A binder for this site on the PTS EIIB type-4 domain-containing protein from Thermoanaerobacteraceae has to deal with two kinds of chemistry side by side. One part of the surface is a helix displaying phenylalanine and leucine side chains. Next to it runs a loop that offers arginine, histidine and polar backbone groups. Covering either part displaces water, and the binder has to supply something in return.

The target sequence is: MGIIFWRVDGRLIHGQIAIAWARLLNVDEIAVISDEVVNDEFQKNLLELAVPPGVKLTVCSVKKAKKLIEKEYFKGKRTMVVFKYIKEAVQLVKEGINIPSLNIGGVYYSEGKTQYNKALSLDENDIKDLKFLKEKGVELFYQVAPMNEKEPLTKYVSL

The starting design, a helical minibinder of 84 residues, is: MLKRIIKLYQRFAKKFRGRLDSDMLEVVNLALQAYSELEKDPKSKKARKLIDEAIKLVEKHMEKNYEFYGAFYDNLMKVKELTQ

This is the structural model for those sequences.
Amino acid sequence: MGIIFWRVDGRLIHGQIAIAWARLLNVDEIAVISDEVVNDEFQKNLLELAVPPGVKLTVCSVKKAKKLIEKEYFKGKRTMVVFKYIKEAVQLVKEGINIPSLNIGGVYYSEGKTQYNKALSLDENDIKDLKFLKEKGVELFYQVAPMNEKEPLTKYVSL
Amino acid sequence: MLKRIIKLYQRFAKKFRGRLDSDMLEVVNLALQAYSELEKDPKSKKARKLIDEAIKLVEKHMEKNYEFYGAFYDNLMKVKELTQ
């Protein structure tokens, strides 16, 4: 109960992979936590088209997410959190929120990034952020889809 | 289910038409036409053909613009499954 799964996915919930996770975990709610997404009506409306029936969609800023967590908003629910970027997870941890384990599920290539695996492309800032999360005790694992093997992120990236 | 999806897609297209290129608009229109047909006739072969056309167009563009085309792909695949 509460937040049962924390994922970074640059594709958010699109393309059926995050939906497969939501079904496997029997979630009641998907919380998309991203300052970029919350301020983009186009992205928000696309998420609304994609969310499964019977699952609540919450889209909020990092600041709002901190408040919701501190007020125990997610208590009594099965919630999956999806960040668009690794930095958003870092922002929550810096605000004092405990993230026990973080699925690095999809960080996709763009100019300036190094590709470590099919869905794992990172730049210098991403590496810095991942080192911070590791230092804070966050378990970091790479697993794109539920059917994939869960792998420690350090299999691919020196942290 | 289909009535809700049709309304959502119509509102989306109306609100964001100026941000959609011709291929994006075609995906929306094919999906709307297919879903409206299925609402009238759940066994419509015309609707199945329209869904398949939409899926092909989505698959052609998904890698470049996953944010948009991925959202439509999810619903198209779900509705296709229901027609089988």

No measurement enters this account, and every structure and outcome in it is computed.

At the start, the binder's first helix lays Tyr9, Phe12 and Phe16 along the target's nonpolar patch of Phe42, Leu46 and Leu49. Its fourth helix reaches both that patch and the target's loop around Arg11, His14 and Gly15. Each round makes one or more replacements in the binder and compares the result with the template, meaning the best design so far.

The first round makes Glu67→Val in the fourth helix, and this binder is predicted to roughly match the template. The glutamate lies against the target's Gln43 and forms a salt bridge with its Lys84, whereas valine only grazes target His14, Gln43 and Leu46. The salt bridge therefore seems dispensable, although the short valine offers little in its place. The template is unchanged.

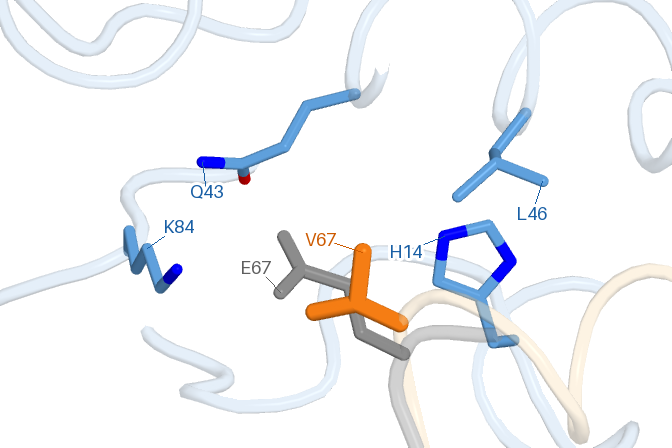
Glu67→Val near target His14, Gln43, Leu46 and Lys84, with the old side chain in gray, the new in orange and target residues in blue. Dashes in these pictures mark polar contacts in a single prediction; a bond that most other predictions lack is treated as absent in the text.

With Phe16→Leu in the first helix, predicted affinity falls sharply. The phenylalanine rests against target Glu41, Phe42 and Asn45. The leucine variant cannot be placed reliably on the target, so its contacts are unknown. A reasonable inference is that the broad, flat ring provides coverage that a smaller, branched side chain cannot. Phe16 stays.

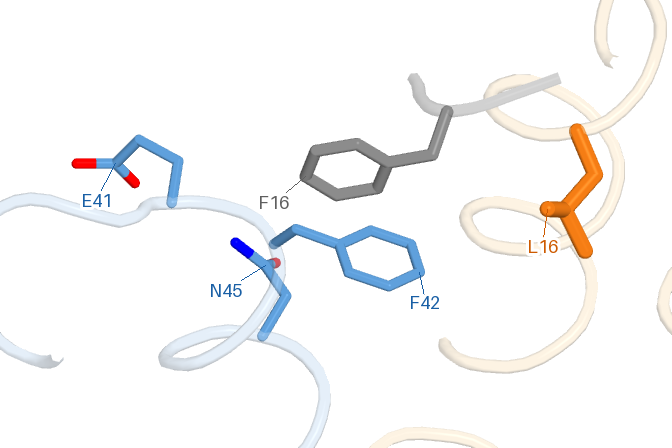
Phe16→Leu, with the variant laid onto the earlier design's pose beside target Glu41, Phe42 and Asn45.

For Leu8→Gln + Glu67→Leu, the predicted outcome is a gain of affinity. In the first helix, Leu8 only brushes target Leu49, while Gln8 settles against it. Leu67 gives up the salt bridge to target Lys84, keeps contact with Gln43 and extends to Arg11, Leu12 and His14. Leucine reaches farther than valine, which may let it fill the space beside the loop, but the gain cannot be assigned to either replacement alone. Both enter the template.

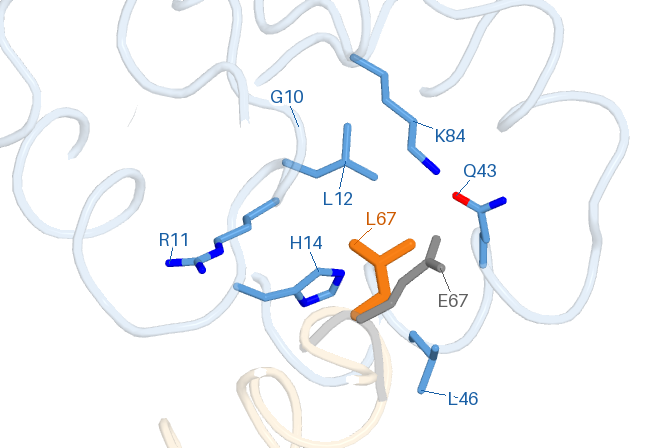
Glu67→Leu among target Gly10, Arg11, Leu12, His14, Gln43, Leu46 and Lys84.

The computed effect of Tyr66→Asp on binding is strongly detrimental. This fourth-helix tyrosine covers target Arg11, His14 and Gly15, and aspartate holds no consistent contact with the target. The salt bridge from binder Glu63 to target Arg11 also disappears, and new contacts from binder Asn65 and Arg19 do not make up the loss. A negative charge near arginine looks attractive, but here it probably cannot replace the surface of a ring. Tyr66 is kept.

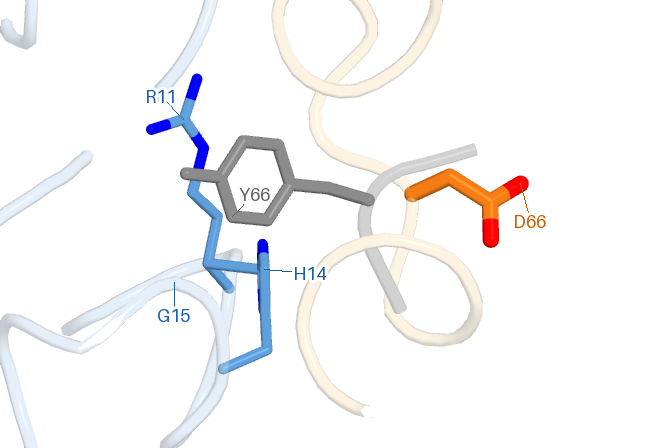
Tyr66→Asp beside target Arg11, His14 and Gly15.

The Tyr66→Phe + Gly70→Ser variant is modelled as neither stronger nor weaker than the template. Phenylalanine covers the same loop residues as tyrosine, and serine, one helical turn along, skims target His14 and Gly15 as glycine does. Together with the aspartate result, this suggests that the ring at position 66 matters more than its hydroxyl. Neither replacement is carried forward.

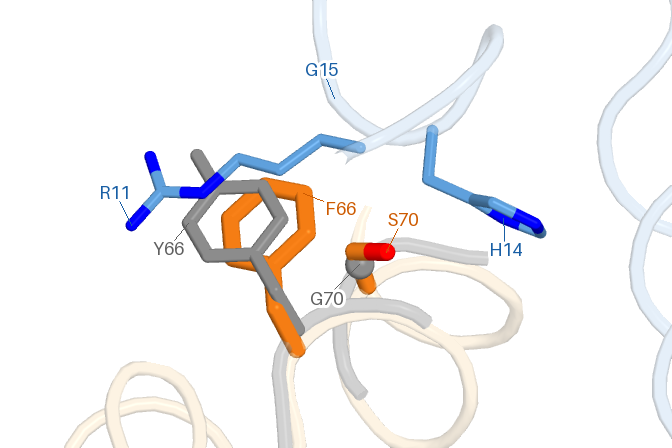
Tyr66→Phe + Gly70→Ser facing target Arg11, His14 and Gly15.

The binder with Asp74→Asn, also in the fourth helix, is expected to outbind the template. Aspartate hydrogen-bonds to the backbone of target Gly15 and Gln16. Asparagine bonds to the backbone of Ile13, Gly15 and Ala50, as well as to Gln16, and so links the target's loop to the end of its nonpolar helix. The shapes are nearly identical, but the amide can donate hydrogen bonds to carbonyl oxygens, which a charged carboxylate cannot, and it costs less to remove from water. That is the likely source of the gain, and Asn74 joins the template.

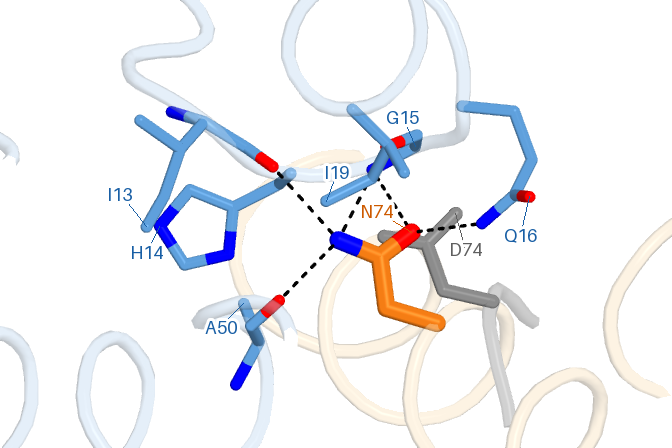
Asp74→Asn among target Ile13, His14, Gly15, Gln16, Ile19 and Ala50.

With Phe72→Gln in the same helix, predicted affinity rises. The phenylalanine leans on target Leu46 and Leu49, which glutamine scarcely reaches. Elsewhere, binder Phe68 meets target Phe42, binder Asn74 trades contacts with Gln16 and Ile19 for one with His14, and binder Gln8 moves from Leu49 to Glu48. Removing the ring may let the helices seat differently, but the contacts do not clearly explain the gain. The template takes on Gln72.

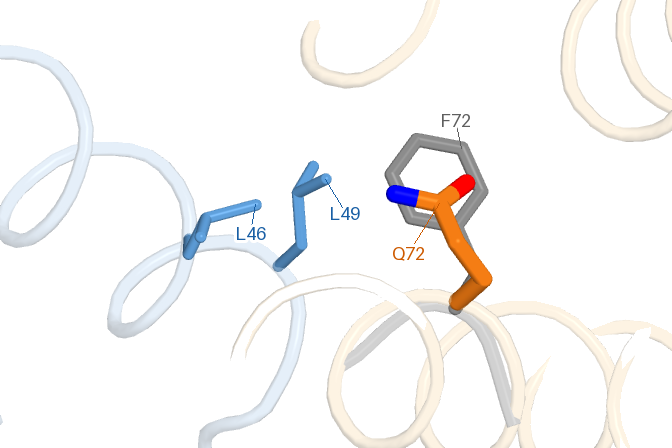
Phe72→Gln next to target Leu46 and Leu49.

For Leu20→His, in the loop after the binder's first helix, the prediction is a loss of affinity. Leucine touches target Phe42, while histidine finds no lasting partner. Binder Phe12 and Phe16 also lose target Asn45, and Phe16 loses Glu41. The leucine probably closes off this end of the nonpolar patch, a job for which the more polar histidine is poorly suited. Leu20 remains.

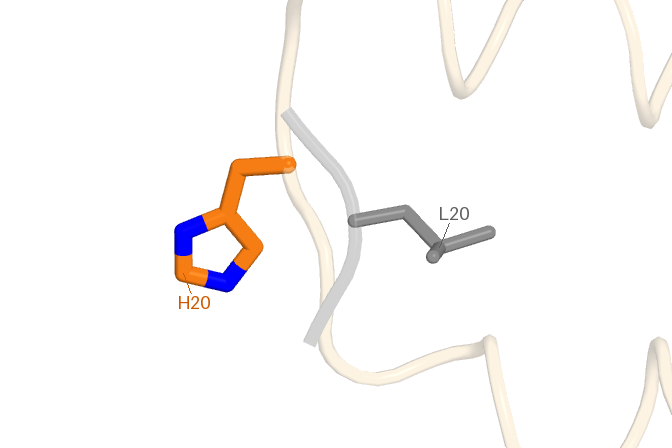
Leu20→His, with the old binder laid onto the new pose and no target residue close enough to be drawn.

Phe12→Met + Tyr66→Trp has a strongly unfavorable effect on predicted binding. In the first helix, Phe12 spans target Phe42, Asn45, Leu46 and Leu49, whereas methionine retains only Phe42 and Leu49. Tryptophan preserves the tyrosine's contacts with target Arg11 and His14 and adds a hydrogen bond to the His14 backbone. The lost coverage points toward position 12, although this pair cannot clear the bulkier tryptophan of blame. Both are discarded.

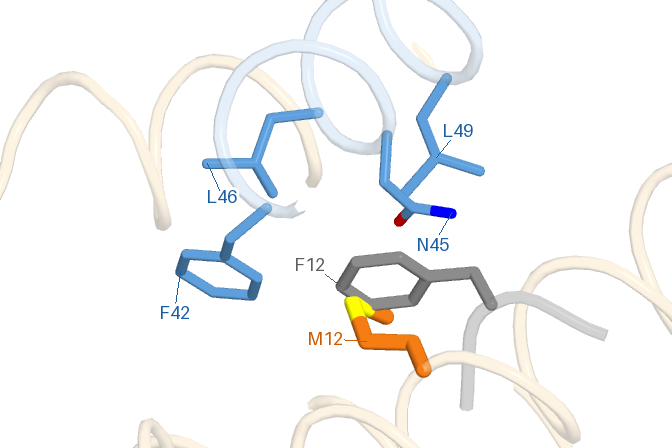
Phe12→Met against target Phe42, Asn45, Leu46 and Leu49.

The Leu67→Ile variant is predicted to bind about as strongly as the template. Isoleucine meets target Arg11, Leu12 and His14 just as leucine does, although the backbone hydrogen bond to His14 is no longer seen. The position appears to accept either branching pattern in a nonpolar side chain of this size. The template keeps leucine.

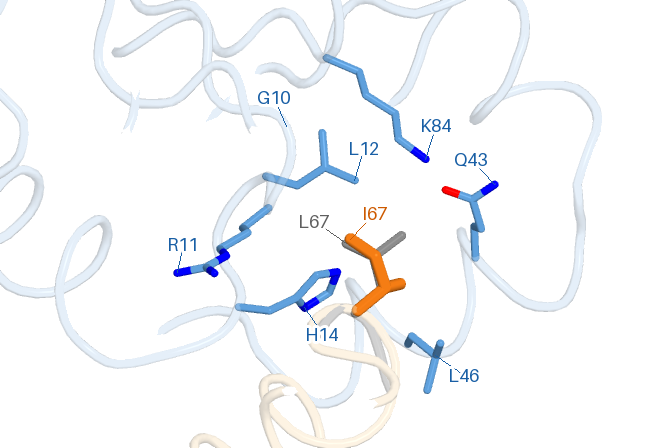
Leu67→Ile among target Gly10, Arg11, Leu12, His14, Gln43, Leu46 and Lys84.

The binder with Gln8→Asn + Tyr73→Leu comes out level with the template in predicted affinity. The shorter asparagine draws back from target Glu48, making only slight contact with it and Leu49. In the fourth helix, Leu73 still rests on target Gln16 but lacks the tyrosine's hydrogen bond to it, while binder Asn74 gains one. Either these contacts contribute little or the changes offset each other. Neither replacement is adopted.

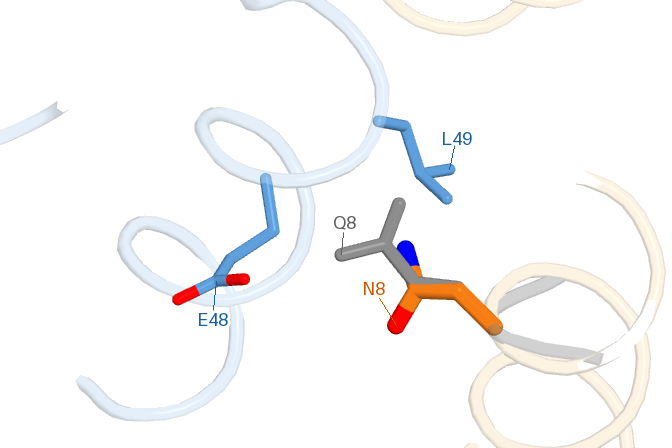
Gln8→Asn near target Glu48 and Leu49.

With Phe12→Met + Asn75→Tyr, computed affinity drops steeply. Methionine now holds only target Leu49, having lost Phe42, Asn45 and Leu46. Tyr75, in the fourth helix, lies against Leu49 as the asparagine does. Methionine is again accompanied by a second change, but its recurring loss of coverage suggests that a flexible chain substitutes poorly for the ring. The template stands.

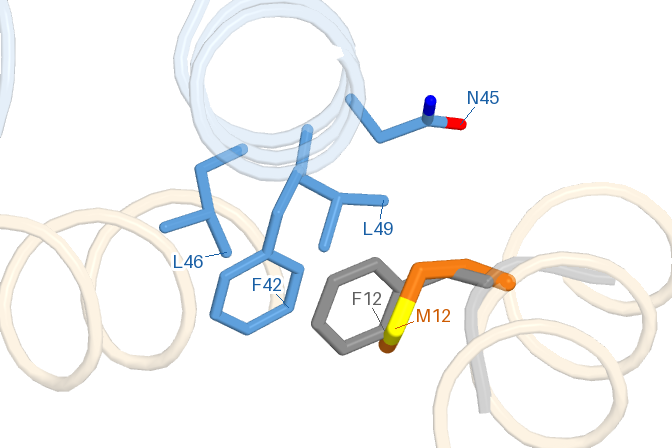
Phe12→Met with target Phe42, Asn45, Leu46 and Leu49.

For Ala71→Tyr, the predicted outcome is a large loss of affinity. This fourth-helix alanine sits against target His14 and Leu46, where the loop meets the nonpolar patch. The tyrosine variant yields no trustworthy arrangement of the complex. Most likely, a gap already spanned by a methyl group has no room for an aromatic ring. Ala71 is retained.

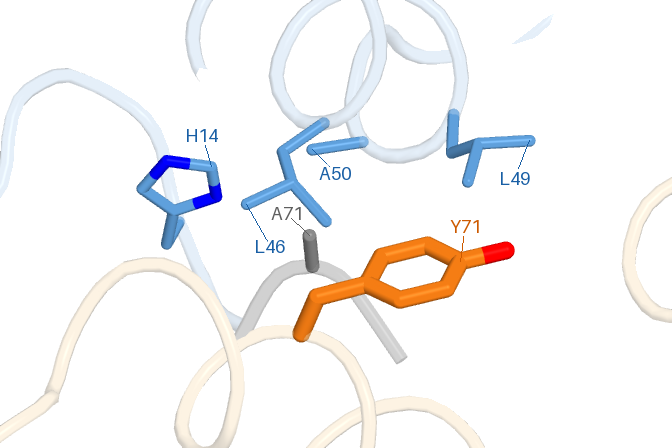
Ala71→Tyr beside target His14, Leu46, Leu49 and Ala50.

The modelled effect of Phe12→Leu + Leu67→Thr on binding is detrimental. Binder Leu12 keeps target Phe42 and Asn45 but lets go of Leu46 and Leu49. Threonine touches only target His14, giving up Arg11 and Leu12, and the salt bridge from binder Glu63 to Arg11 is lost. Both side chains cover less than before, so either could contribute. The pair is set aside.

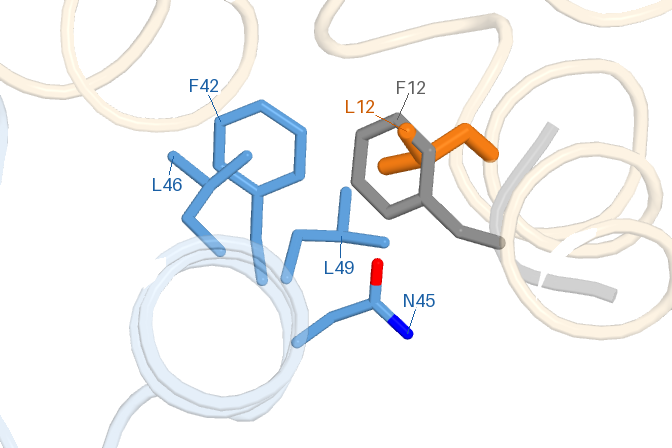
Phe12→Leu facing target Phe42, Asn45, Leu46 and Leu49.

The variant with Phe12→Leu alone is predicted to be a far weaker binder than the template. Leucine reaches only target Phe42, and binder Phe68 shifts from Phe42 to Leu46. This isolates position 12 and supports the inference that nonpolar character is not enough without the ring's breadth. The contacts do not settle why the loss is milder when Thr67 is present. Phe12 stays.

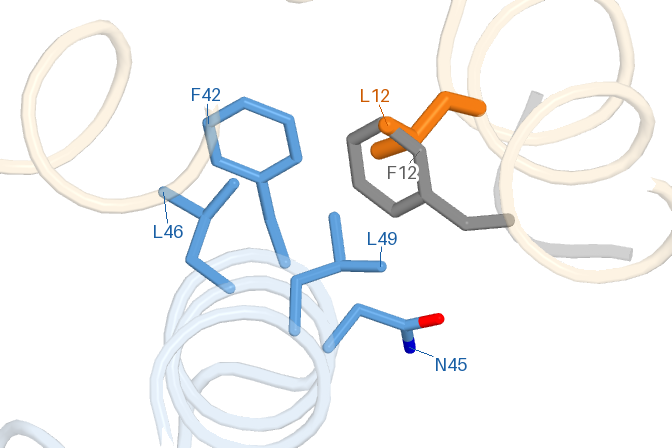
The single replacement Phe12→Leu beside target Phe42, Asn45, Leu46 and Leu49.

The binder with Asn75→Phe is expected to do about as well as the template. Both side chains rest on target Leu49, so the ring finds no new partner, and neighboring contacts show a mixture of gains and losses. Extra nonpolar bulk seems to earn nothing here. Its tolerance also hints that methionine was the greater problem in the earlier pair with Tyr75. Asn75 is kept.

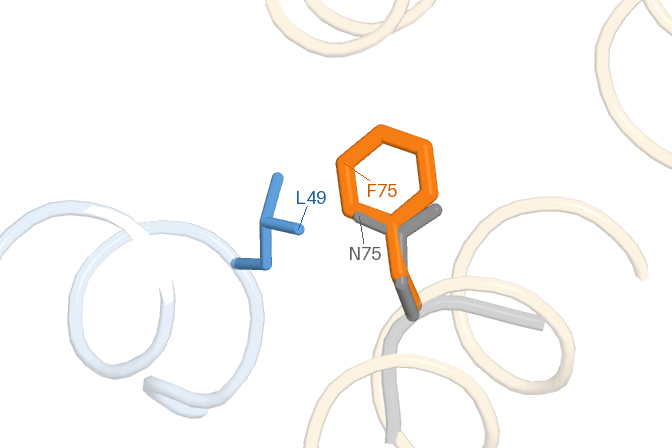
Asn75→Phe against target Leu49.

The best design overall carries Leu8→Gln + Glu67→Leu + Phe72→Gln + Asp74→Asn. It is predicted to bind far better than the starting design, and its interface is modelled with confidence.

Its sequence is: MLKRIIKQYQRFAKKFRGRLDSDMLEVVNLALQAYSELEKDPKSKKARKLIDEAIKLVEKHMEKNYLFYGAQYNNLMKVKELTQ

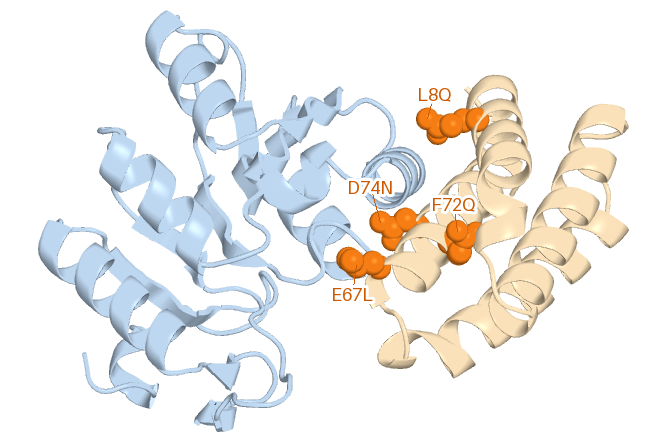
The final complex, with the target in pale blue, the binder in pale orange and side chains that differ from the start as orange spheres.

On the target's nonpolar helix, the predictions favor phenylalanine at binder positions 12 and 16, with leucine at 20 against target Phe42. Along the target's loop, they favor tyrosine or phenylalanine at 66, leucine or isoleucine at 67, and a neutral asparagine at 74 that can bond to the target's backbone. Between these surfaces, position 71 appears to need a small side chain such as alanine.

The predictions argue against trading the first helix's phenylalanines for aliphatic chains, placing histidine at 20, putting aspartate at 66 or 74, and crowding 71. Nor do they reward every aromatic ring, since glutamine is preferred to phenylalanine at 72 and phenylalanine adds nothing at 75. The favored binder uses rings where they span several target residues and an amide where the target offers its backbone.